The target was a DUF1311 domain-containing protein from Acinetobacter.

Target sequence: MKKIVLLGICLASSLTFAAGQDTDACNELADLAAAVMQQRQDGVPLETQERIALEFEDESKALYEEIVQASYEQPIYRTDLVKQQSVEKIRKQYFELCMAAEKVH

Starting nanobody, numbered sequentially: QVQLVESGGGSVQAGGSLRLSCVASGDTSSIRLMGWFRQAPGKEREGVAALRTVSRVTYYADSVKGRFTVSLDNAKNTVYLQMNSLKPEDTALYYCAAIAERLTSGGESVLDDYWGQGTQVTVSA

A model of the two together, with the target as the first chain:
């Protein structure tokens, strides 16, 4: 799933963006957020993320762009440990936000 | 710290409309999710609608989809619930809720829940 999302093409069909969905959907959204932060920490330029966002439509695109904004507001950290911590932090945040929204369903 | 104040509740006949408002104050820039819950007498509190504040992605319970619309006026820090085609089953105490981000002293990001006092909506047959 993460590797498919990183390739960017044909991957919209393999993602279930959570509109307040179950735990599996929230794990998928959290994994997407983690992947985007990992790419930020690996030095992937914002322009690459802007091209990937074009593969999504409507609410999925808006949510992807939100994740990109959140990730790219952070610096590229110097050590592998802090890079990994930033990836885990954004994953946890997006999982928890998704689960909170799930309570609406 | 975030405070939420609801308004706009009242009584209407079935088929009518109401618009609820929830004004947020305090550390409003930390809010990531805003929404509406309701509780009818003898029932558990249930989610109605929610909105992510950054992406504006919205969520609706199946029972209200197509009839209710959640929206945000960022300049006024106000979330609205437009309720159309109201049914007696929509009668409940409606609560505004928000999820806000806070940084701990250790640099950890945590999410806190905030709730309003509720506003009554009554729909007569």
């Amino acid at each position: 799933m993460k590797k498919i999302v990183l390739l960017g093409i044909c991957l919209a069909s393999s993602l279930t963006f959570a509109a307040g969905q179950d735990t599996d959907a929230c794990n998928e959204l959290a994994d997407l957020a983690a992947a985007v932060m990992q790419q930020r920490q690996d030095g992937v330029p914002l322009e690459t993320q802007e091209r990937i966002a074009l593969e999504f439509e409507d609410e999925s695109k808006a949510l992807y762009e939100e994740i990109v904004q959140a990730s790219y507001e952070q610096p590229i950290y110097r050590t592998d440990l802090v890079k990994q911590q930033s990836v885990e932090k954004i994953r946890k945040q997006y999982f928890e936000l998704c689960m909170a929204a799930e309570k609406v369903h | 710290q975030v405070q939420l104040v609801e308004s706009g509740g009242g009584s209407v006949q079935a088929g009518g409309s109401l618009r609820l408002s929830c004004v947020a104050s305090g550390d409003t820039s930390s809010i990531r999710l805003m929404g509406w819950f309701r509780q009818a007498p003898g029932k558990e509190r249930e989610g109605v609608a929610a909105l992510r504040t950054v992406s504006r992605v919205t969520y609706y319970a199946d029972s209200v989809k197509g009839r209710f619309t959640v929206s945000l006026d960022n300049a006024k820090n106000t979330v609205y619930l437009q309720m159309n085609s109201l049914k007696p089953e929509d009668t409940a105490l409606y609560y505004c809720a928000a999820i806000a981000e806070r940084l701990t002293s250790g640099g950890e990001s945590v999410l806190d829940d905030y709730w309003g006092q509720g506003t009554q909506v009554t729909v007569s047959a």

All structures and effects on binding described here were computed, not measured.

## Design 1: R32V, L33F

The starting nanobody, the first template, was mutated in CDR1. Its Arg32 formed a salt bridge with target Glu66, hydrogen-bonded to Tyr94 and touched Leu97, while its Leu33 lay against target Ala100 and Ala101. The pair was predicted to be strongly deleterious, and no reliable binding mode emerged. Lost polar contacts or crowding by phenylalanine could have been responsible.

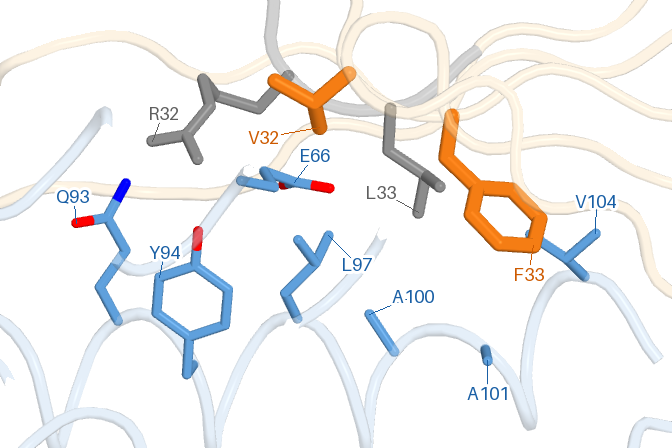
L33F and R32V with target Glu66, Tyr94, Leu97 and Ala101; old side chains are gray, new ones orange and target residues blue. The close-ups each come from a single predicted structure, whose polar contacts are dashed; only those that persist from model to model count as bonds in the text.

## Design 2: V57R

Val57 in CDR2 contacted target Glu59 and Leu63. The design ranked far lower, and its placement was uncertain. Despite the nearby glutamate, a long, charged side chain probably suited the site beside Leu63 poorly.

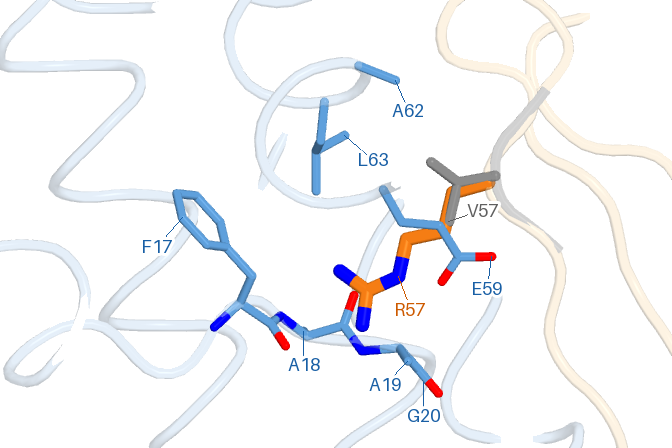
V57R laid onto the template's pose, with target Glu59, Ala62 and Leu63.

## Design 3: R32K, A50V, V57I

Arg32 engaged target Glu66, Tyr94 and Leu97; in CDR2, Ala50 touched target Val104 and Val57 touched Glu59 and Leu63. The combination was predicted to be beneficial and became the template. Val50 and Ile57 kept the same partners, Lys32 retained only Leu97, and binder Ile99 lost target Ala100. Fuller hydrophobic packing may have outweighed the lost polar bonds, although no mutation was tested alone.

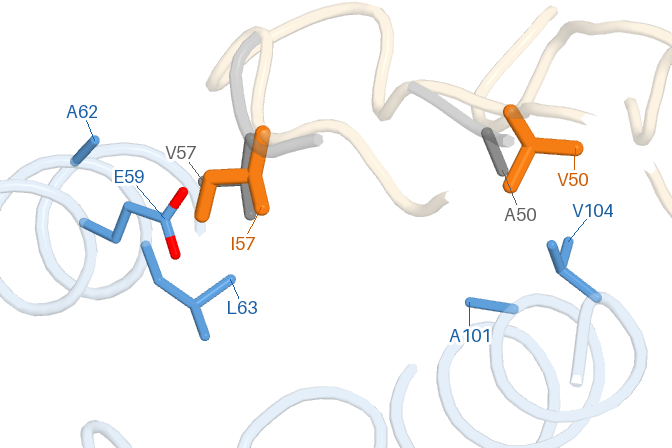
V57I and A50V with target Glu59, Leu63 and Val104.

## Design 4: Y59K

Tyr59 in CDR2 rested against target Gly20 and Ala101. Lysine was predicted to stabilize the complex and was carried forward. It contacted target Val104 and hydrogen-bonded to its backbone, while binder Val50 gained target Ala101. The flexible amine probably reached a backbone acceptor that the rigid ring had not engaged.

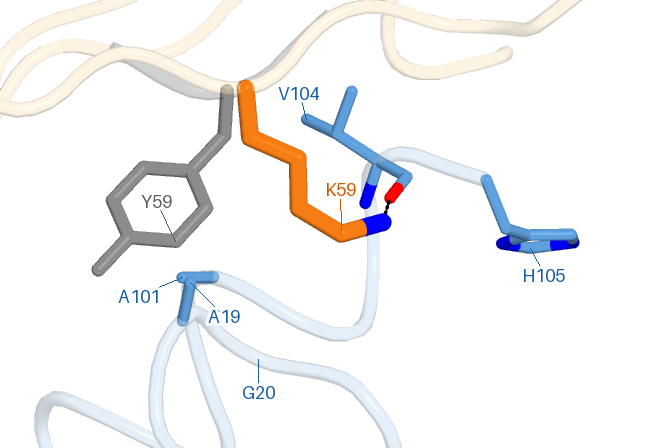
Y59K with target Gly20, Ala101 and Val104.

## Design 5: L33P, S109D, L111M

Leu33 touched target Ala100 and Ala101. In CDR3, Ser109 contacted target Lys89 and hydrogen-bonded to Gln93, and Leu111 lay against target Glu96 and Leu97. These mutations ranked far below the template and yielded no dependable structure of the complex. Proline may have distorted CDR1, but the effects could not be separated.

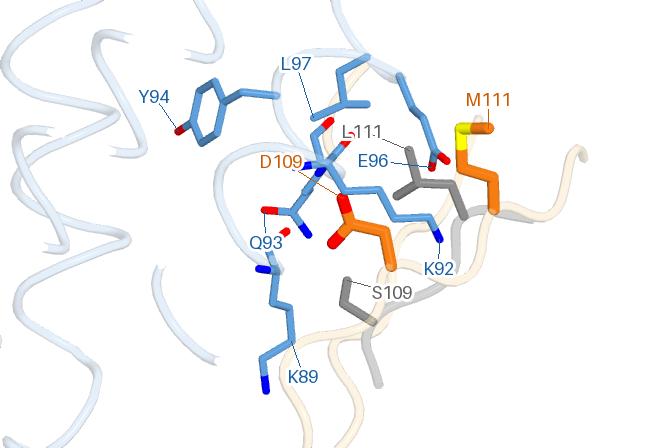
L111M and S109D overlaid on the template's pose, with target Lys89, Gln93, Glu96 and Leu97.

## Design 6: K59W

Lys59 touched target Val104 and bonded to its backbone. A large destabilization was predicted for tryptophan. The ring contacted target Ala19 instead, binder Leu33 lost target Ala100 and Ala101, and binder Val50 lost Ala101. Its bulk likely displaced neighboring residues while forfeiting the hydrogen bond.

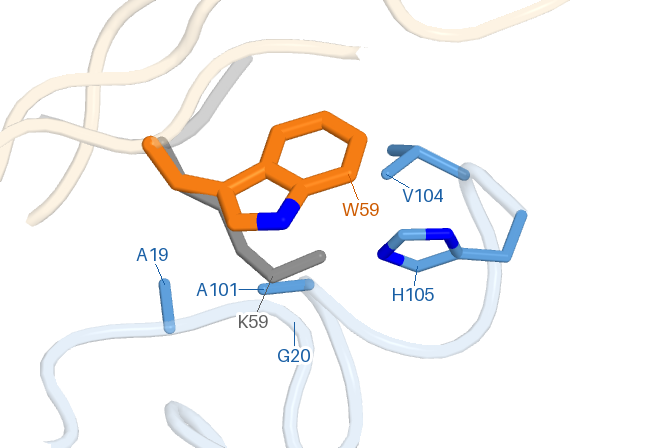
K59W with target Ala19, Ala101 and Val104.

## Design 7: S55D, I57V, K59Y

Ser55 in CDR2 touched target Ala62 and made side-chain and backbone hydrogen bonds with Glu66. Ile57 contacted target Glu59 and Leu63, and Lys59 engaged target Val104. The predicted effect was strongly deleterious, with the binding mode unresolved. Two mutations restored starting residues, and the third placed a carboxylate where Glu66 would probably repel it.

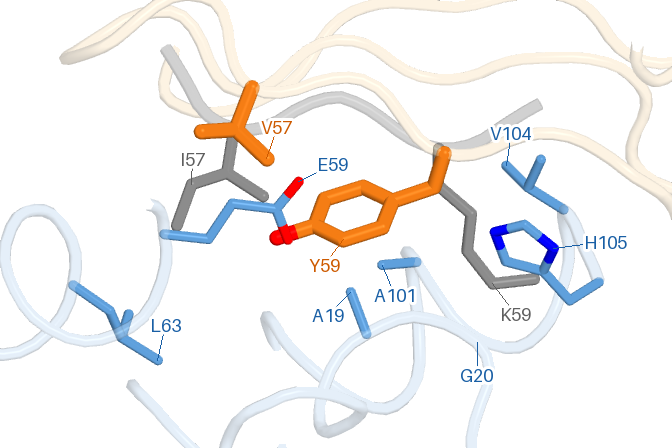
K59Y and I57V with target Glu59, Leu63, Ala101 and Val104.

## Design 8: K32I, R52G, I57T

Lys32 touched target Leu97, and Ile57 touched Glu59 and Leu63. Arg52 in CDR2 lay against target Leu63 and formed a salt bridge with Glu66. The design ranked much lower and could not be placed reliably. Removal of the Arg52 side chain was a plausible contributor.

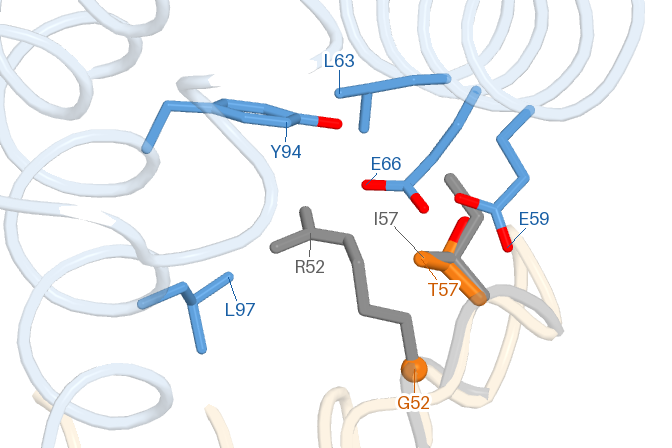
I57T and R52G laid onto the template's pose, with target Glu59, Leu63 and Glu66.

## Design 9: R52Y

Here Arg52, the partner of target Leu63 and Glu66, was mutated alone. Tyrosine was predicted to destabilize the complex greatly. It contacted target Ala101 instead, as binder Lys59 now also did, and the salt bridge from binder Glu108 to target Lys92 disappeared. A neutral ring apparently could not replace the charge pairing with Glu66.

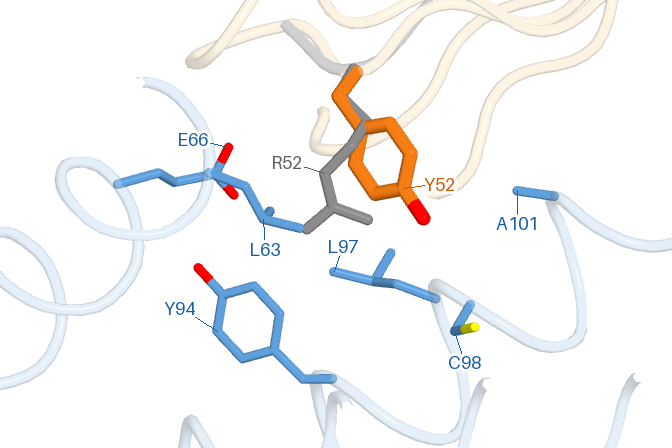
R52Y with target Leu63, Glu66 and Ala101.

## Design 10: S55F, I57M, K59T

In the template, Ser55 engaged target Ala62 and Glu66, Ile57 met Glu59 and Leu63, and Lys59 bonded to the Val104 backbone. The triple mutant ranked far lower, leaving no trustworthy contacts to inspect. Phenylalanine lacked serine's hydroxyl, and threonine was probably too short to replace lysine.

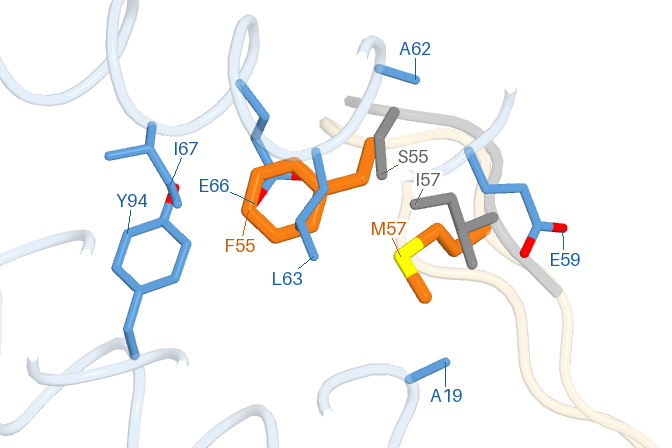
S55F and I57M overlaid on the template's pose, with target Glu59, Ala62, Leu63 and Glu66.

## Design 11: V50F, E108D, L111V

Val50 touched target Ala101 and Val104, Glu108 in CDR3 paired with target Lys92, and Leu111 contacted Glu96 and Leu97. Together the mutations were predicted to be highly deleterious, and the nanobody's position was uncertain. Phenylalanine may have overfilled its site, or the shorter CDR3 side chains may have missed their partners.

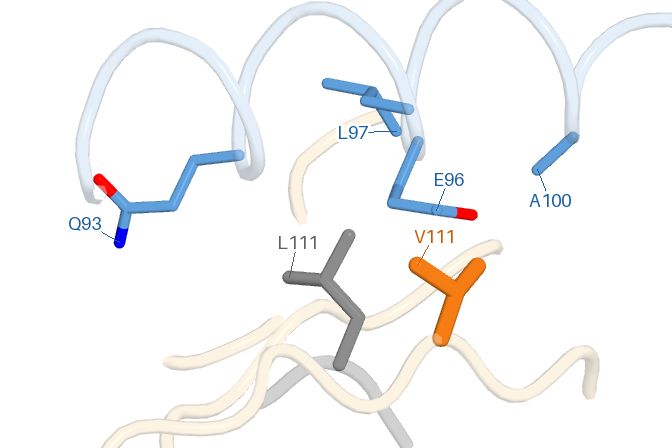
L111V with target Gln93, Glu96 and Leu97.

## Design 12: L111F

Leu111 lay against target Glu96 and Leu97. With phenylalanine, the design ranked far below the template. The ring kept both partners and added Gln93, against which binder Ser109 also packed. These contacts did not explain the result.

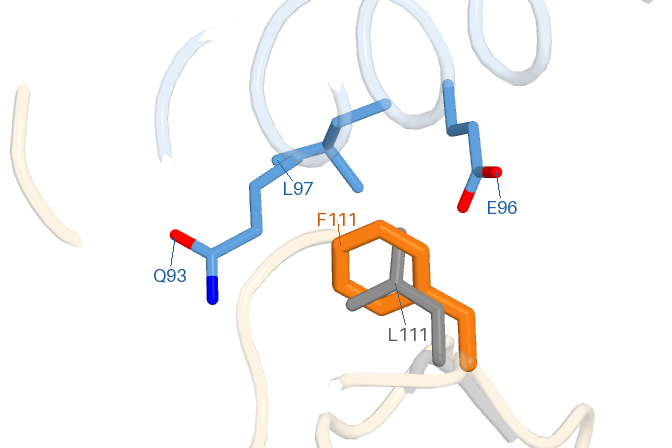
L111F with target Gln93, Glu96 and Leu97.

## Design 13: L33M, D112A

Leu33 contacted target Ala100 and Ala101, whereas Asp112 in CDR3 had no persistent partner. This pair ranked higher and became the template. Met33 touched target Leu97 and Ala101, binder Leu111 exchanged target Glu96 for Gln93, and Ala112 made no lasting contact. Flexible methionine may have fitted the helix better, but an indirect effect of removing the aspartate was also possible.

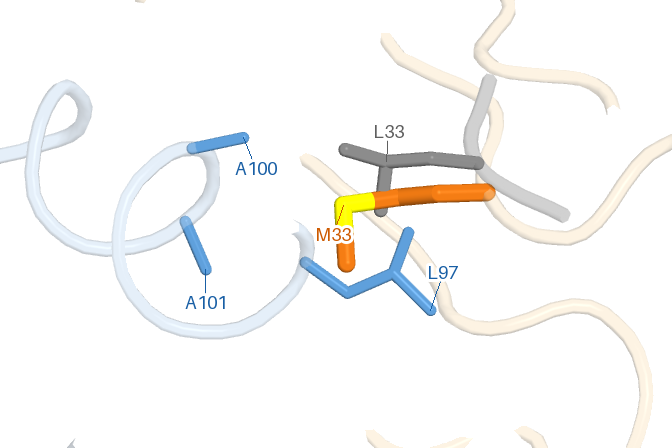
L33M with target Leu97, Ala100 and Ala101.

## Design 14: V54L, L111A

Val54 in CDR2 touched target Glu66, and Leu111 touched Gln93 and Leu97. The prediction was a large destabilization. Leu54 kept Glu66 and added Gln69, and binder Ile57 gained target Ala62, but Ala111 only grazed Glu96. Lost CDR3 packing may have outweighed the gains.

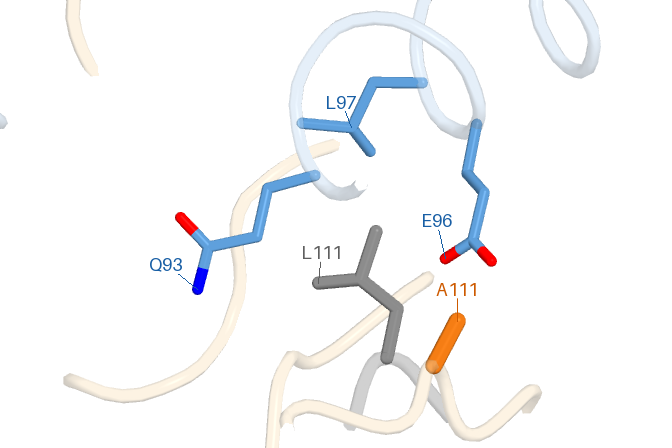
L111A with target Gln93, Glu96 and Leu97.

## Design 15: R52N, S109T, L111I

Arg52 engaged target Leu63 and Glu66, Ser109 engaged Lys89 and Gln93, and Leu111 contacted Gln93 and Leu97. The design ranked much lower, without a credible binding mode. Loss of the arginine's charge or added branching in CDR3 could have contributed.

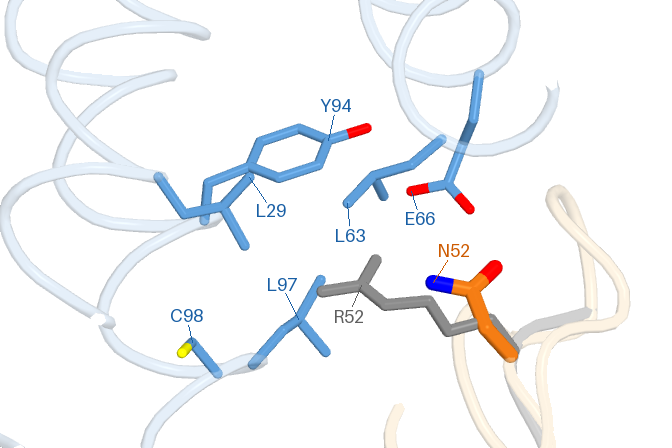
R52N laid onto the template's pose, with target Leu63, Glu66 and Tyr94.

## Design 16: R52N

This design isolated the mutation of Arg52, which bridged to target Glu66 and touched Leu63. It was predicted to be strongly deleterious. Asn52 hydrogen-bonded to Glu66 but no longer contacted Leu63, and binder Ser55 lost its backbone bond to Glu66. As with tyrosine, the result suggested that the site needed arginine's charge and reach.

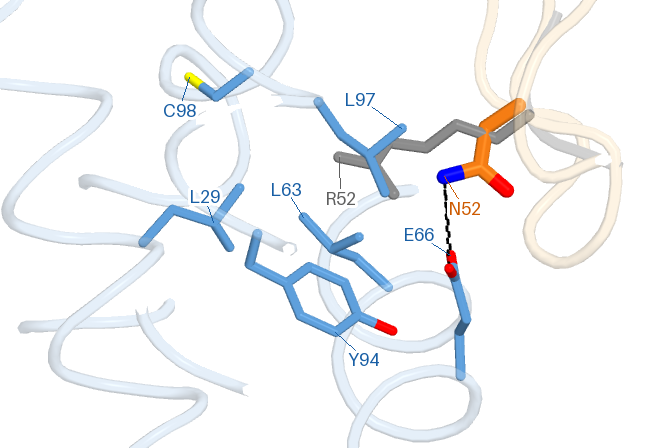
R52N with target Leu63, Glu66 and Tyr94.

## Design 17: M33P, S55G, E101V

Met33 touched target Leu97 and Ala101, Ser55 engaged Ala62 and Glu66, and binder Glu101 in CDR3 hydrogen-bonded to target Gln93. The mutations ranked far lower, and the modelled complex was unreliable. Two hydrogen-bonding side chains were removed and proline may have strained CDR1, so no single cause could be assigned.

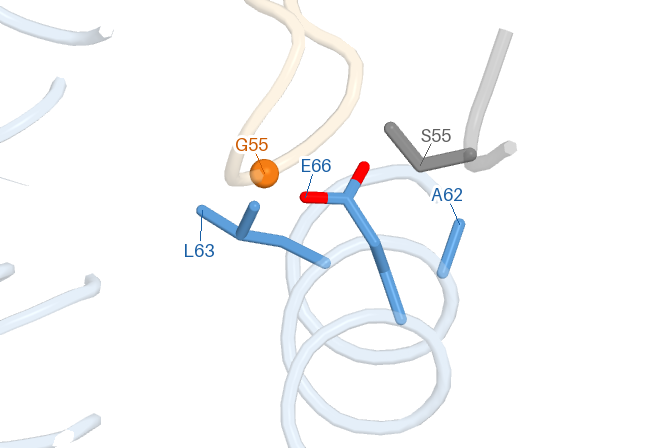
S55G overlaid on the template's pose, with target Ala62, Leu63 and Glu66.

## Best design and target preferences

Design 13 was the best overall, carrying R32K, L33M, A50V, V57I, Y59K and D112A. It ranked far higher than the starting nanobody, and its interface was predicted with confidence.

Final sequence: QVQLVESGGGSVQAGGSLRLSCVASGDTSSIKMMGWFRQAPGKEREGVAVLRTVSRITKYADSVKGRFTVSLDNAKNTVYLQMNSLKPEDTALYYCAAIAERLTSGGESVLADYWGQGTQVTVSA

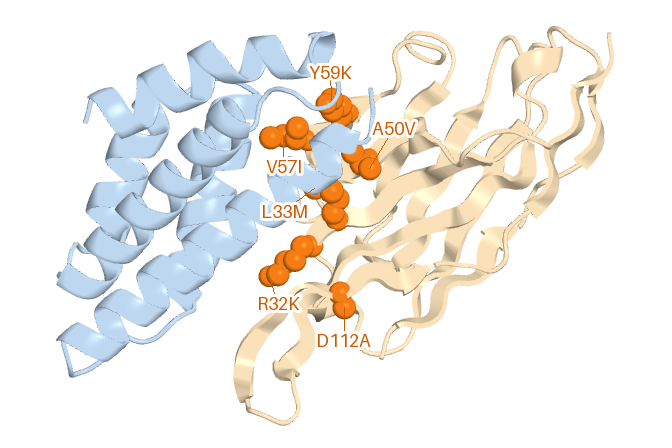
The final complex, with the target pale blue, the binder pale orange and side chains that differ from the start as orange spheres.

Single mutations gave the clearest guidance. The predictions favored arginine at binder position 52, pairing with target Glu66 and covering Leu63; lysine at 59, bonding to the backbone of target Ala101 and Val104; and leucine over phenylalanine at 111, against target Gln93 and Leu97.

Less certainly, they favored medium-sized hydrophobic side chains: Met33 against target Leu97 and Ala101, Val50 against Ala101 and Val104, and Ile57 against Leu63. Binder Ser55, bonded to target Glu66, and binder Glu101 and Ser109, bonded to Gln93, were retained but never mutated alone.

The predictions disfavored neutral replacements for Arg52, arginine at 57 and large aromatic rings at 59 or 111. Proline at 33 appeared only in combinations that ranked far lower.